Designing an antibody Fv against a BON domain-containing protein

The target, a BON domain-containing protein from Roseiarcus fermentans: MTDLGTQVANALHWNLAIPRHRVTAEEKQGLVVLQGVVELDQQKFCAEATARRVPGVVDVRNEIAVRDVNRLVGARREET

The starting heavy (HC) and light (LC) chains, each numbered sequentially: VH: QVQLQQSGAELVRPGTSVKVSCKASGYTFTSHLIEWIKQRPGQGLEWIGVILPKYGRTNYNEKFRVKATLTADKSSSTAYMQLSSLTSDDSAVYFCARAAGNYWGQGTLVTVSA VL: DIVMTQAAPSVPVTPGESVSISCRSSKSLVYSDGNAHLFWFLQRPGQSPQVLIYRVSSRYSGVPDRFSGSGSGTAFTLRISRVEAEDVGVYYCMQIDGGILTFGSGTRLEIK

Folding the sequences together gives this model.
Amino acid sequence: MTDLGTQVANALHWNLAIPRHRVTAEEKQGLVVLQGVVELDQQKFCAEATARRVPGVVDVRNEIAVRDVNRLVGARREET
Amino acid sequence: QVQLQQSGAELVRPGTSVKVSCKASGYTFTSHLIEWIKQRPGQGLEWIGVILPKYGRTNYNEKFRVKATLTADKSSSTAYMQLSSLTSDDSAVYFCARAAGNYWGQGTLVTVSA
Amino acid sequence: DIVMTQAAPSVPVTPGESVSISCRSSKSLVYSDGNAHLFWFLQRPGQSPQVLIYRVSSRYSGVPDRFSGSGSGTAFTLRISRVEAEDVGVYYCMQIDGGILTFGSGTRLEIK
């Protein structure tokens, strides 16, 4: 039997609307904490909705950060 | 006890708008997703979109992104779906449902007739 | 977009016998543990849909053990053993991918 944390992680992994390997989930007693960095606020919401649809999830704390893709690209160029 | 009570049947004319309500009770309204689903007479189920009342955030089936607008009123524990520019293709039963909980509203029949 | 296909629009059955209902996805629904977010719903006449099965094979609370789900990849099956009159209705498979819920076309179970 797959534990709830793994079920949530799998649901996030196969969700094409979420950048792969950019979001993680930790679960304890039905509470899921989402962490990571995405480029669009809609991606942050999509991750939370995905987690909340997994049976057994009681609540979600969404700690995903949203970053401006254009600012990130510019910052990397300046750092090199 | 968890309940989702939907507004009554609507008979409306083409080109107008309609707003269906879904009043929640028996749970913390702001902490659970509300899904909206369309079922045309004698046909299958079609997902319209989802709202998280805590933030008023939504995600839509692209087919319905222009047609449907989902909102929620936290003070009344009520979710709403507005359908715009109605045509006969919009005639259907519309359900609200709490996603992971297997709780469904009773359905609202919308009939679009000239 | 993922398409969920239920090839049989209806399936006749004699009470007491077993029946299988098939669902196929246009894309493989595979997770690391072999389970997918695949659901089976029953909508009895005049009622709202209800969940029977989640995660391919897990029965929802209160669902009799004569309902079982199986499958992987693109092919999934709901089996109903010892069919009873109350099992009449339309069965839908449904999947979640990309934050989008996609229902199958539905299979009506009919008593002969």

Every structure, gain, loss and tie described here is a computational estimate, not a measurement.

Is binding to the target diminished in the HC R57S/N102T mutant? Prediction: yes, diminished. Neither it nor the starting design can be placed reliably on the target, so contacts cannot explain the drop. The starting design remains the current lead.

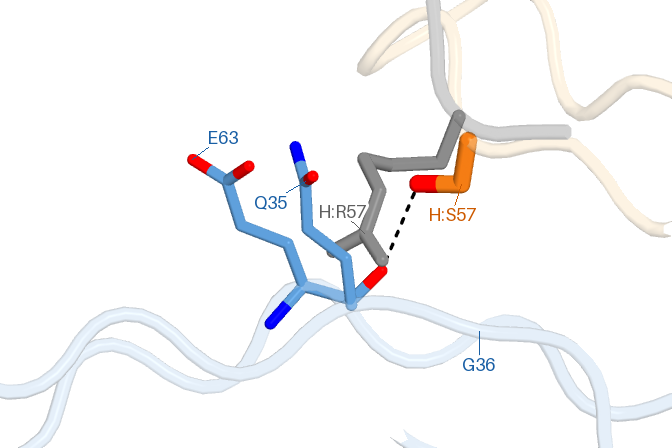
HC R57S near target Q35, G36 and E63, with the old binder overlaid on the new pose (old side chain gray, new orange, target blue). Throughout, dashed lines are the polar contacts of just the one model drawn; the text follows the consensus of the predictions, so the two can differ.

Which better describes HC R57W/A100P: a stronger binder than the current lead, or a weaker one? Prediction: a stronger one, and both mutations are kept. A definite pose emerges. HC W57 hydrogen-bonds to target Q42 and lies against F45, C46 and A49, while HC P100 meets target R53. The indole plausibly suits this largely nonpolar helix face, though proline may also help by stiffening CDR-H3.

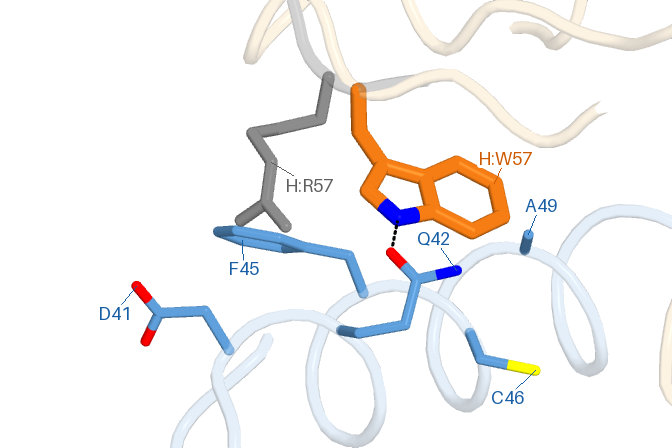
HC R57W with target Q42, F45, C46 and A49.

Does HC H32D/T58H with LC Y54Q give better affinity than the current lead has? Prediction: no, far poorer, with no dependable pose. In the lead, HC H32 grazes target R52 and V58, HC T58 makes no lasting contact, and LC Y54 rests on target P55. Losing that ring against proline may hurt, but the blame cannot be divided.

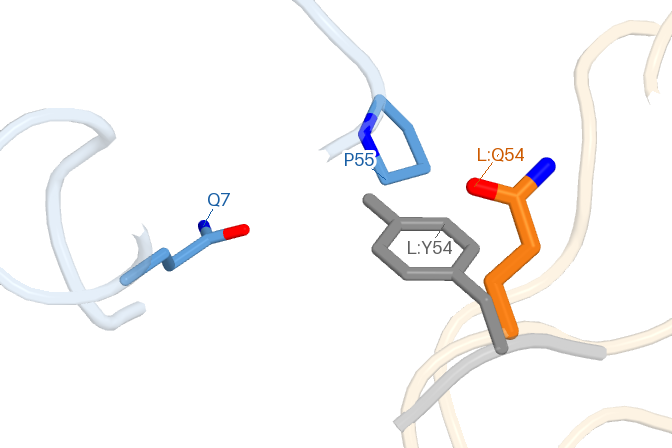
LC Y54Q, overlaid on the earlier pose, with target Q7 and P55.

How would binding shift if the binder took on HC S31R with LC H37Q? Prediction: it would strengthen greatly, making this the current lead. HC R31 in CDR-H1 keeps serine's backbone hydrogen bond to target R52 and reaches target D59, forming a salt bridge. LC 37 only brushes target A11 before and after, so the new charge pair is the likelier cause.

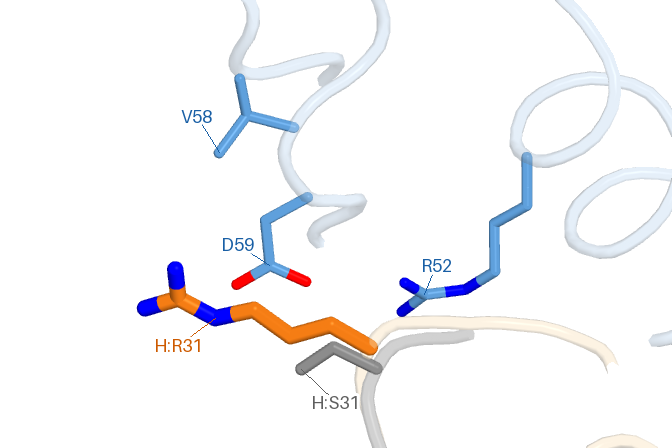
HC S31R with target R52, V58 and D59.

Would HC L33I/P100R be a step backward? Prediction: yes, binding worsens sharply. HC I33 touches target A49, R52 and R53, as leucine does. In CDR-H3, HC R100 gives up proline's contacts with target R53 and P55 to hydrogen-bond to the V57 backbone. A flexible cation may be a poor substitute beside the target's arginines.

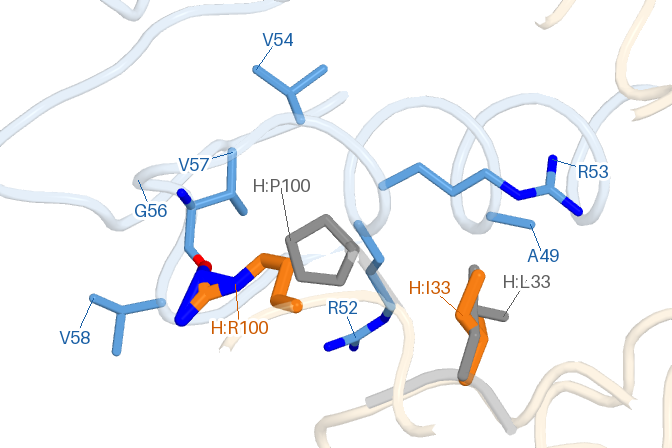
HC L33I/P100R with target A49, R52, R53 and V57.

Is binding diminished by HC R31Y with LC L101I? Prediction: yes, severely. HC Y31 retains the backbone bond to target R52 but loses the D59 salt bridge. Closer contact between LC 101 and target R53 does not compensate, which again suggests that the positive charge matters.

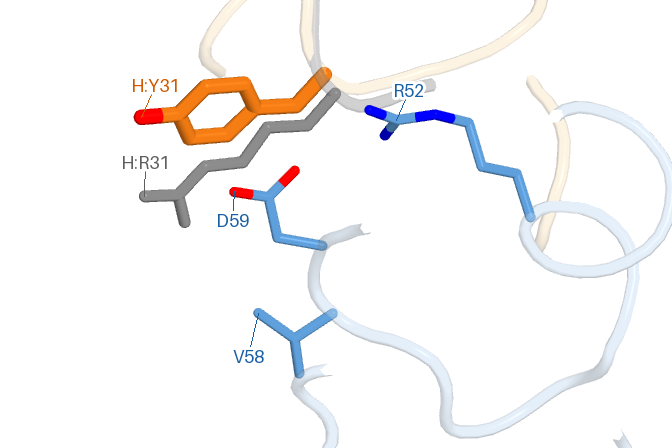
HC R31Y with target R52, V58 and D59.

Is HC L33Y with LC G98T a stronger binder than the current lead, or a weaker one? Prediction: much weaker, and its placement becomes uncertain. HC L33 normally nestles against target A49, R52 and R53, while LC G98 skims target N15 and A17. Either larger replacement could crowd the interface.

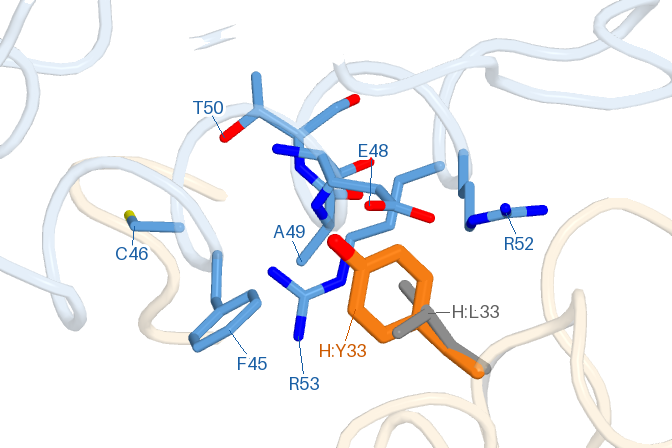
HC L33Y, overlaid on the earlier pose, with target A49, R52 and R53.

Does HC G101Y with LC G99F/I100N improve affinity? Prediction: yes, and all three are carried forward. In CDR-L3, LC F99 preserves glycine's backbone hydrogen bond to target R53 and adds a ring against C46, A49, T50 and R53, plausibly filling empty space. HC Y101 just reaches target R53, and LC 100 stays unengaged. HC K54 also gains a salt bridge to target E48, so the credit is uncertain.

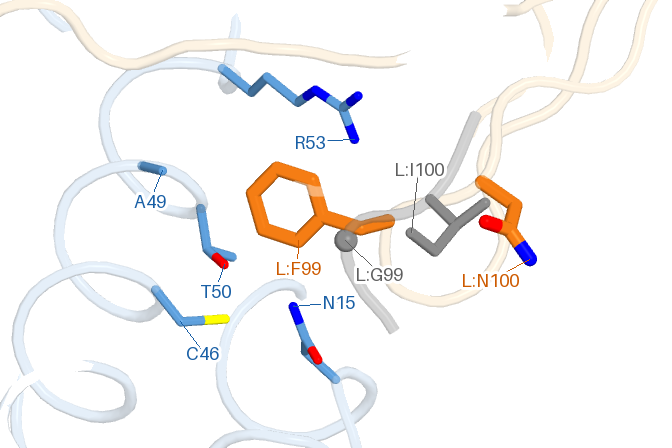
LC G99F/I100N with target C46, A49, T50 and R53.

How would binding shift with LC S32Y/F99I? Prediction: it would probably not shift, so the lead stands. LC I99 keeps the backbone bond to target R53 but sheds the ring's contacts. LC Y32 hydrogen-bonds to target N10, which serine hardly reaches. Gain and loss may cancel, or the ring may matter less than it appears to.

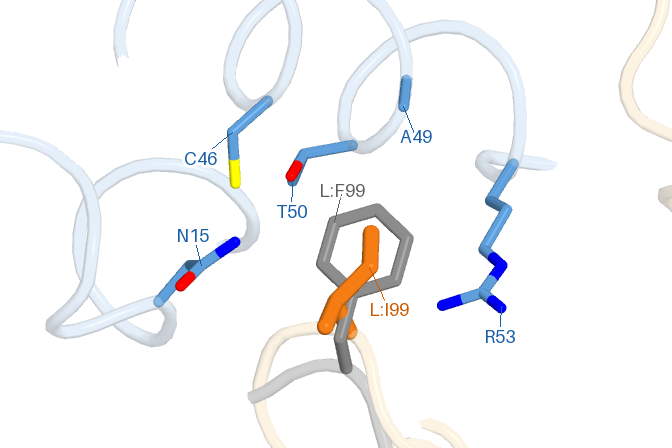
LC F99I with target C46, A49, T50 and R53.

Would HC W57G/P100A be a step backward? Prediction: yes, binding worsens. HC G57 loses tryptophan's hold on target Q42, C46 and A49 and scarcely meets F45, while HC A100 still touches target P55. The salt bridge from HC K54 to target E48 also goes. Less buried surface or looser loops could be responsible.

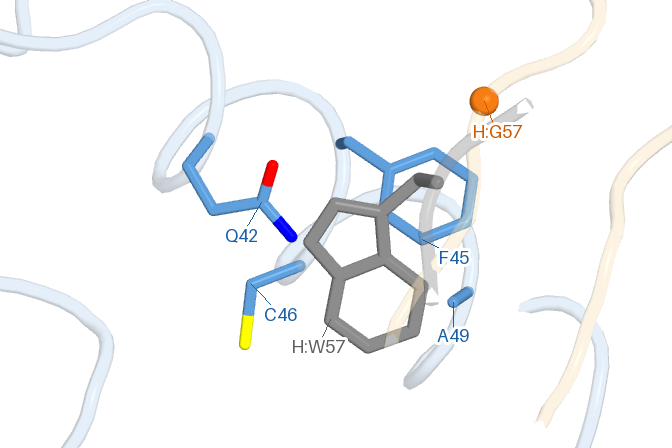
HC W57G with target Q42, F45, C46 and A49.

Is binding diminished in the HC L52I/Y55S mutant? Prediction: yes. In CDR-H2, HC 52 trades target A49 for F45 while keeping E48. HC S55 still touches target F45 but lacks tyrosine's hydrogen bonds to E48 and N62, probably because it is too short. HC K54 loses its salt bridge as well.

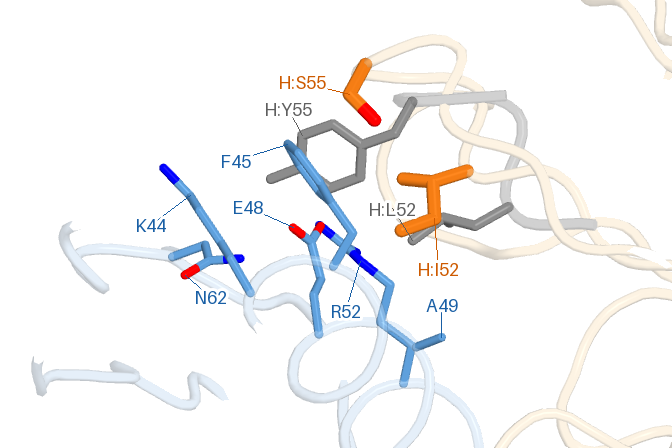
HC L52I/Y55S with target F45, E48, A49 and N62.

Which describes HC L52R with LC D33L: stronger than the current lead, or weaker? Prediction: neither; it binds equivalently and is not kept. The pose shifts, and HC R52 takes over the salt bridge to target E48 from HC K54, but sits near the like-charged target R52. LC L33 forfeits aspartate's hydrogen bonds to target T2 and N10. These changes may offset one another.

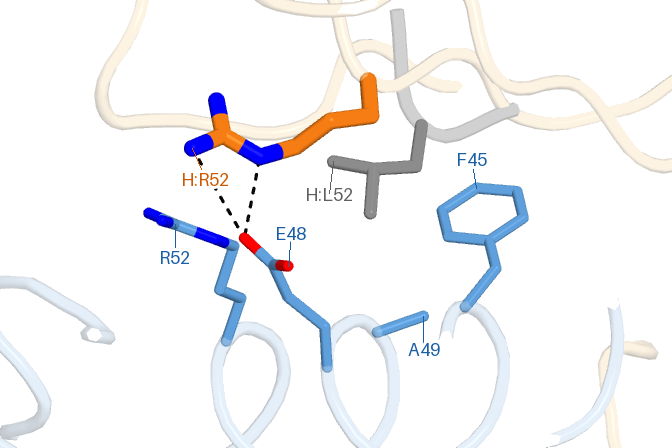
HC L52R with target F45, E48, A49 and R52.

Does HC Y101G with LC Y31F give better affinity? Prediction: no, poorer. HC 101 loses its light touch on target R53, and neighboring HC A99 loses that contact too. In CDR-L1, LC F31 meets target W14 more loosely than tyrosine does. Both sites thin out, and either could account for the drop.

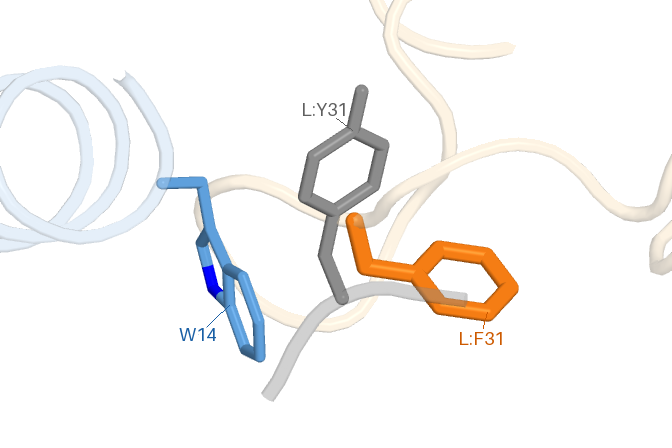
LC Y31F with target W14.

How would binding shift under HC E35M with LC G98P? Prediction: it would likely weaken greatly, with no trustworthy pose left. Methionine cannot replace the salt bridge from HC E35 to target R53. Proline may also distort CDR-L3, where LC G98 passes close to target W14, N15 and R53.

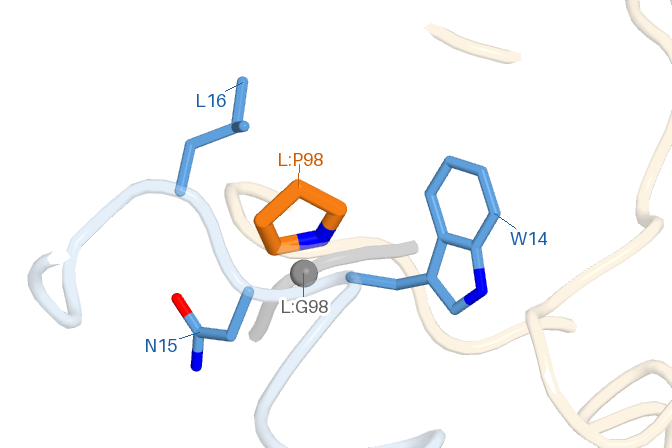
LC G98P, overlaid on the earlier pose, with target W14, N15 and L16.

Would LC Y54M/Y60W be a step backward? Prediction: yes, a large one. LC M54 still lies on target P55, LC W60 loses tyrosine's faint contact with it, and LC R55 loses a hydrogen bond to target T2. A flat ring at LC 54 may cover proline better, but these modest changes do not fully explain the fall.

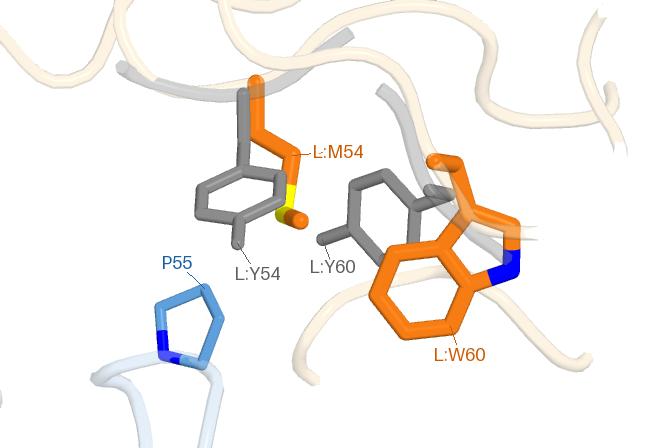
LC Y54M/Y60W with target P55.

Is binding diminished by HC W57M with LC D97N? Prediction: no, it is enhanced, and this becomes the current lead. HC M57 keeps only target F45 among tryptophan's partners, while HC V50 and L52 close in on that ring. LC N97 forms a backbone-to-backbone hydrogen bond with target L16, where aspartate has no stable contact. This reseating seems to outweigh losing the salt bridge from HC K54 to target E48.

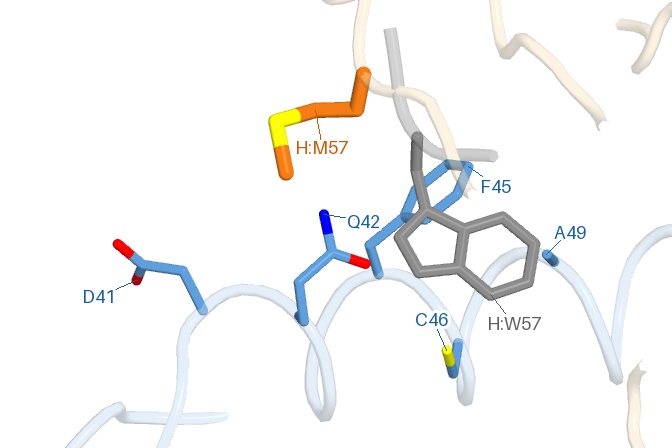
HC W57M with target Q42, F45, C46 and A49.

Is HC M57S with LC Y31E stronger or weaker than the current lead? Prediction: neither, so the lead stays. HC S57 still contacts target F45, and LC E31 still contacts target W14, while small gains and losses occur nearby. In this setting, neither position seems to require a bulky side chain.

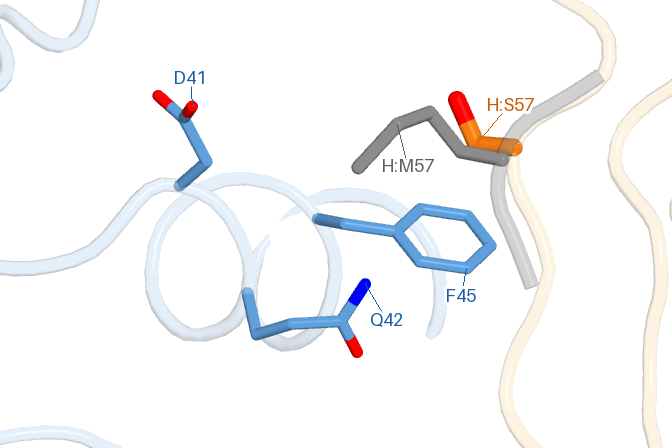
HC M57S with target D41, Q42 and F45.

The best design carries HC S31R/R57M/A100P/G101Y and LC H37Q/D97N/G99F/I100N. It has a confidently modelled interface and is predicted to bind far better than the start.

Its sequences are: VH: QVQLQQSGAELVRPGTSVKVSCKASGYTFTRHLIEWIKQRPGQGLEWIGVILPKYGMTNYNEKFRVKATLTADKSSSTAYMQLSSLTSDDSAVYFCARAPYNYWGQGTLVTVSA VL: DIVMTQAAPSVPVTPGESVSISCRSSKSLVYSDGNAQLFWFLQRPGQSPQVLIYRVSSRYSGVPDRFSGSGSGTAFTLRISRVEAEDVGVYYCMQINGFNLTFGSGTRLEIK

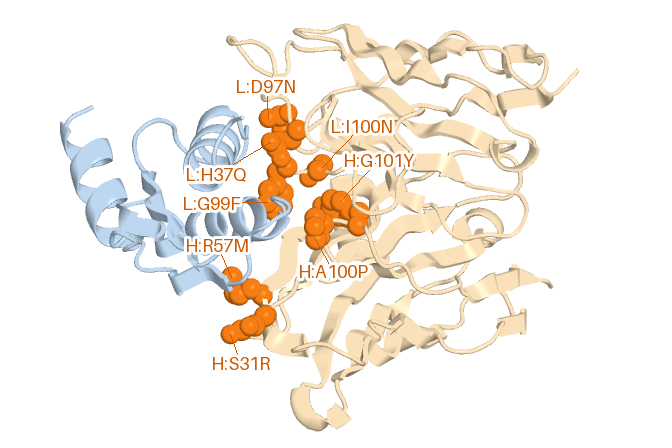
The final complex, target pale blue and binder pale orange, with side chains that differ from the start as orange spheres.

What does this target want? Since every mutant combines changes, preferences at single positions remain inferences. The predictions favor complementary charges: arginine at HC 31 for target D59, and glutamate at HC 35 for target R53. That arginine is further enclosed by HC L33, a hydrogen bond from HC Y101, and LC F99, where isoleucine is also tolerated in one pairing.

They also favor nonpolar cover for target F45 from HC V50, L52 and M57, though HC 57 accepts several sizes. Target P55 is best served by HC P100 and the ring of LC Y54. CDR-L3 supplies backbone hydrogen bonds to target N15, L16 and R53, while CDR-L1 rests against W14.

The changes to avoid are those found in the mutants with the steepest predicted losses: removing the charge at HC 31 or 35, replacing HC L33 or LC Y54, putting arginine at HC 100, and giving LC G98 a side chain.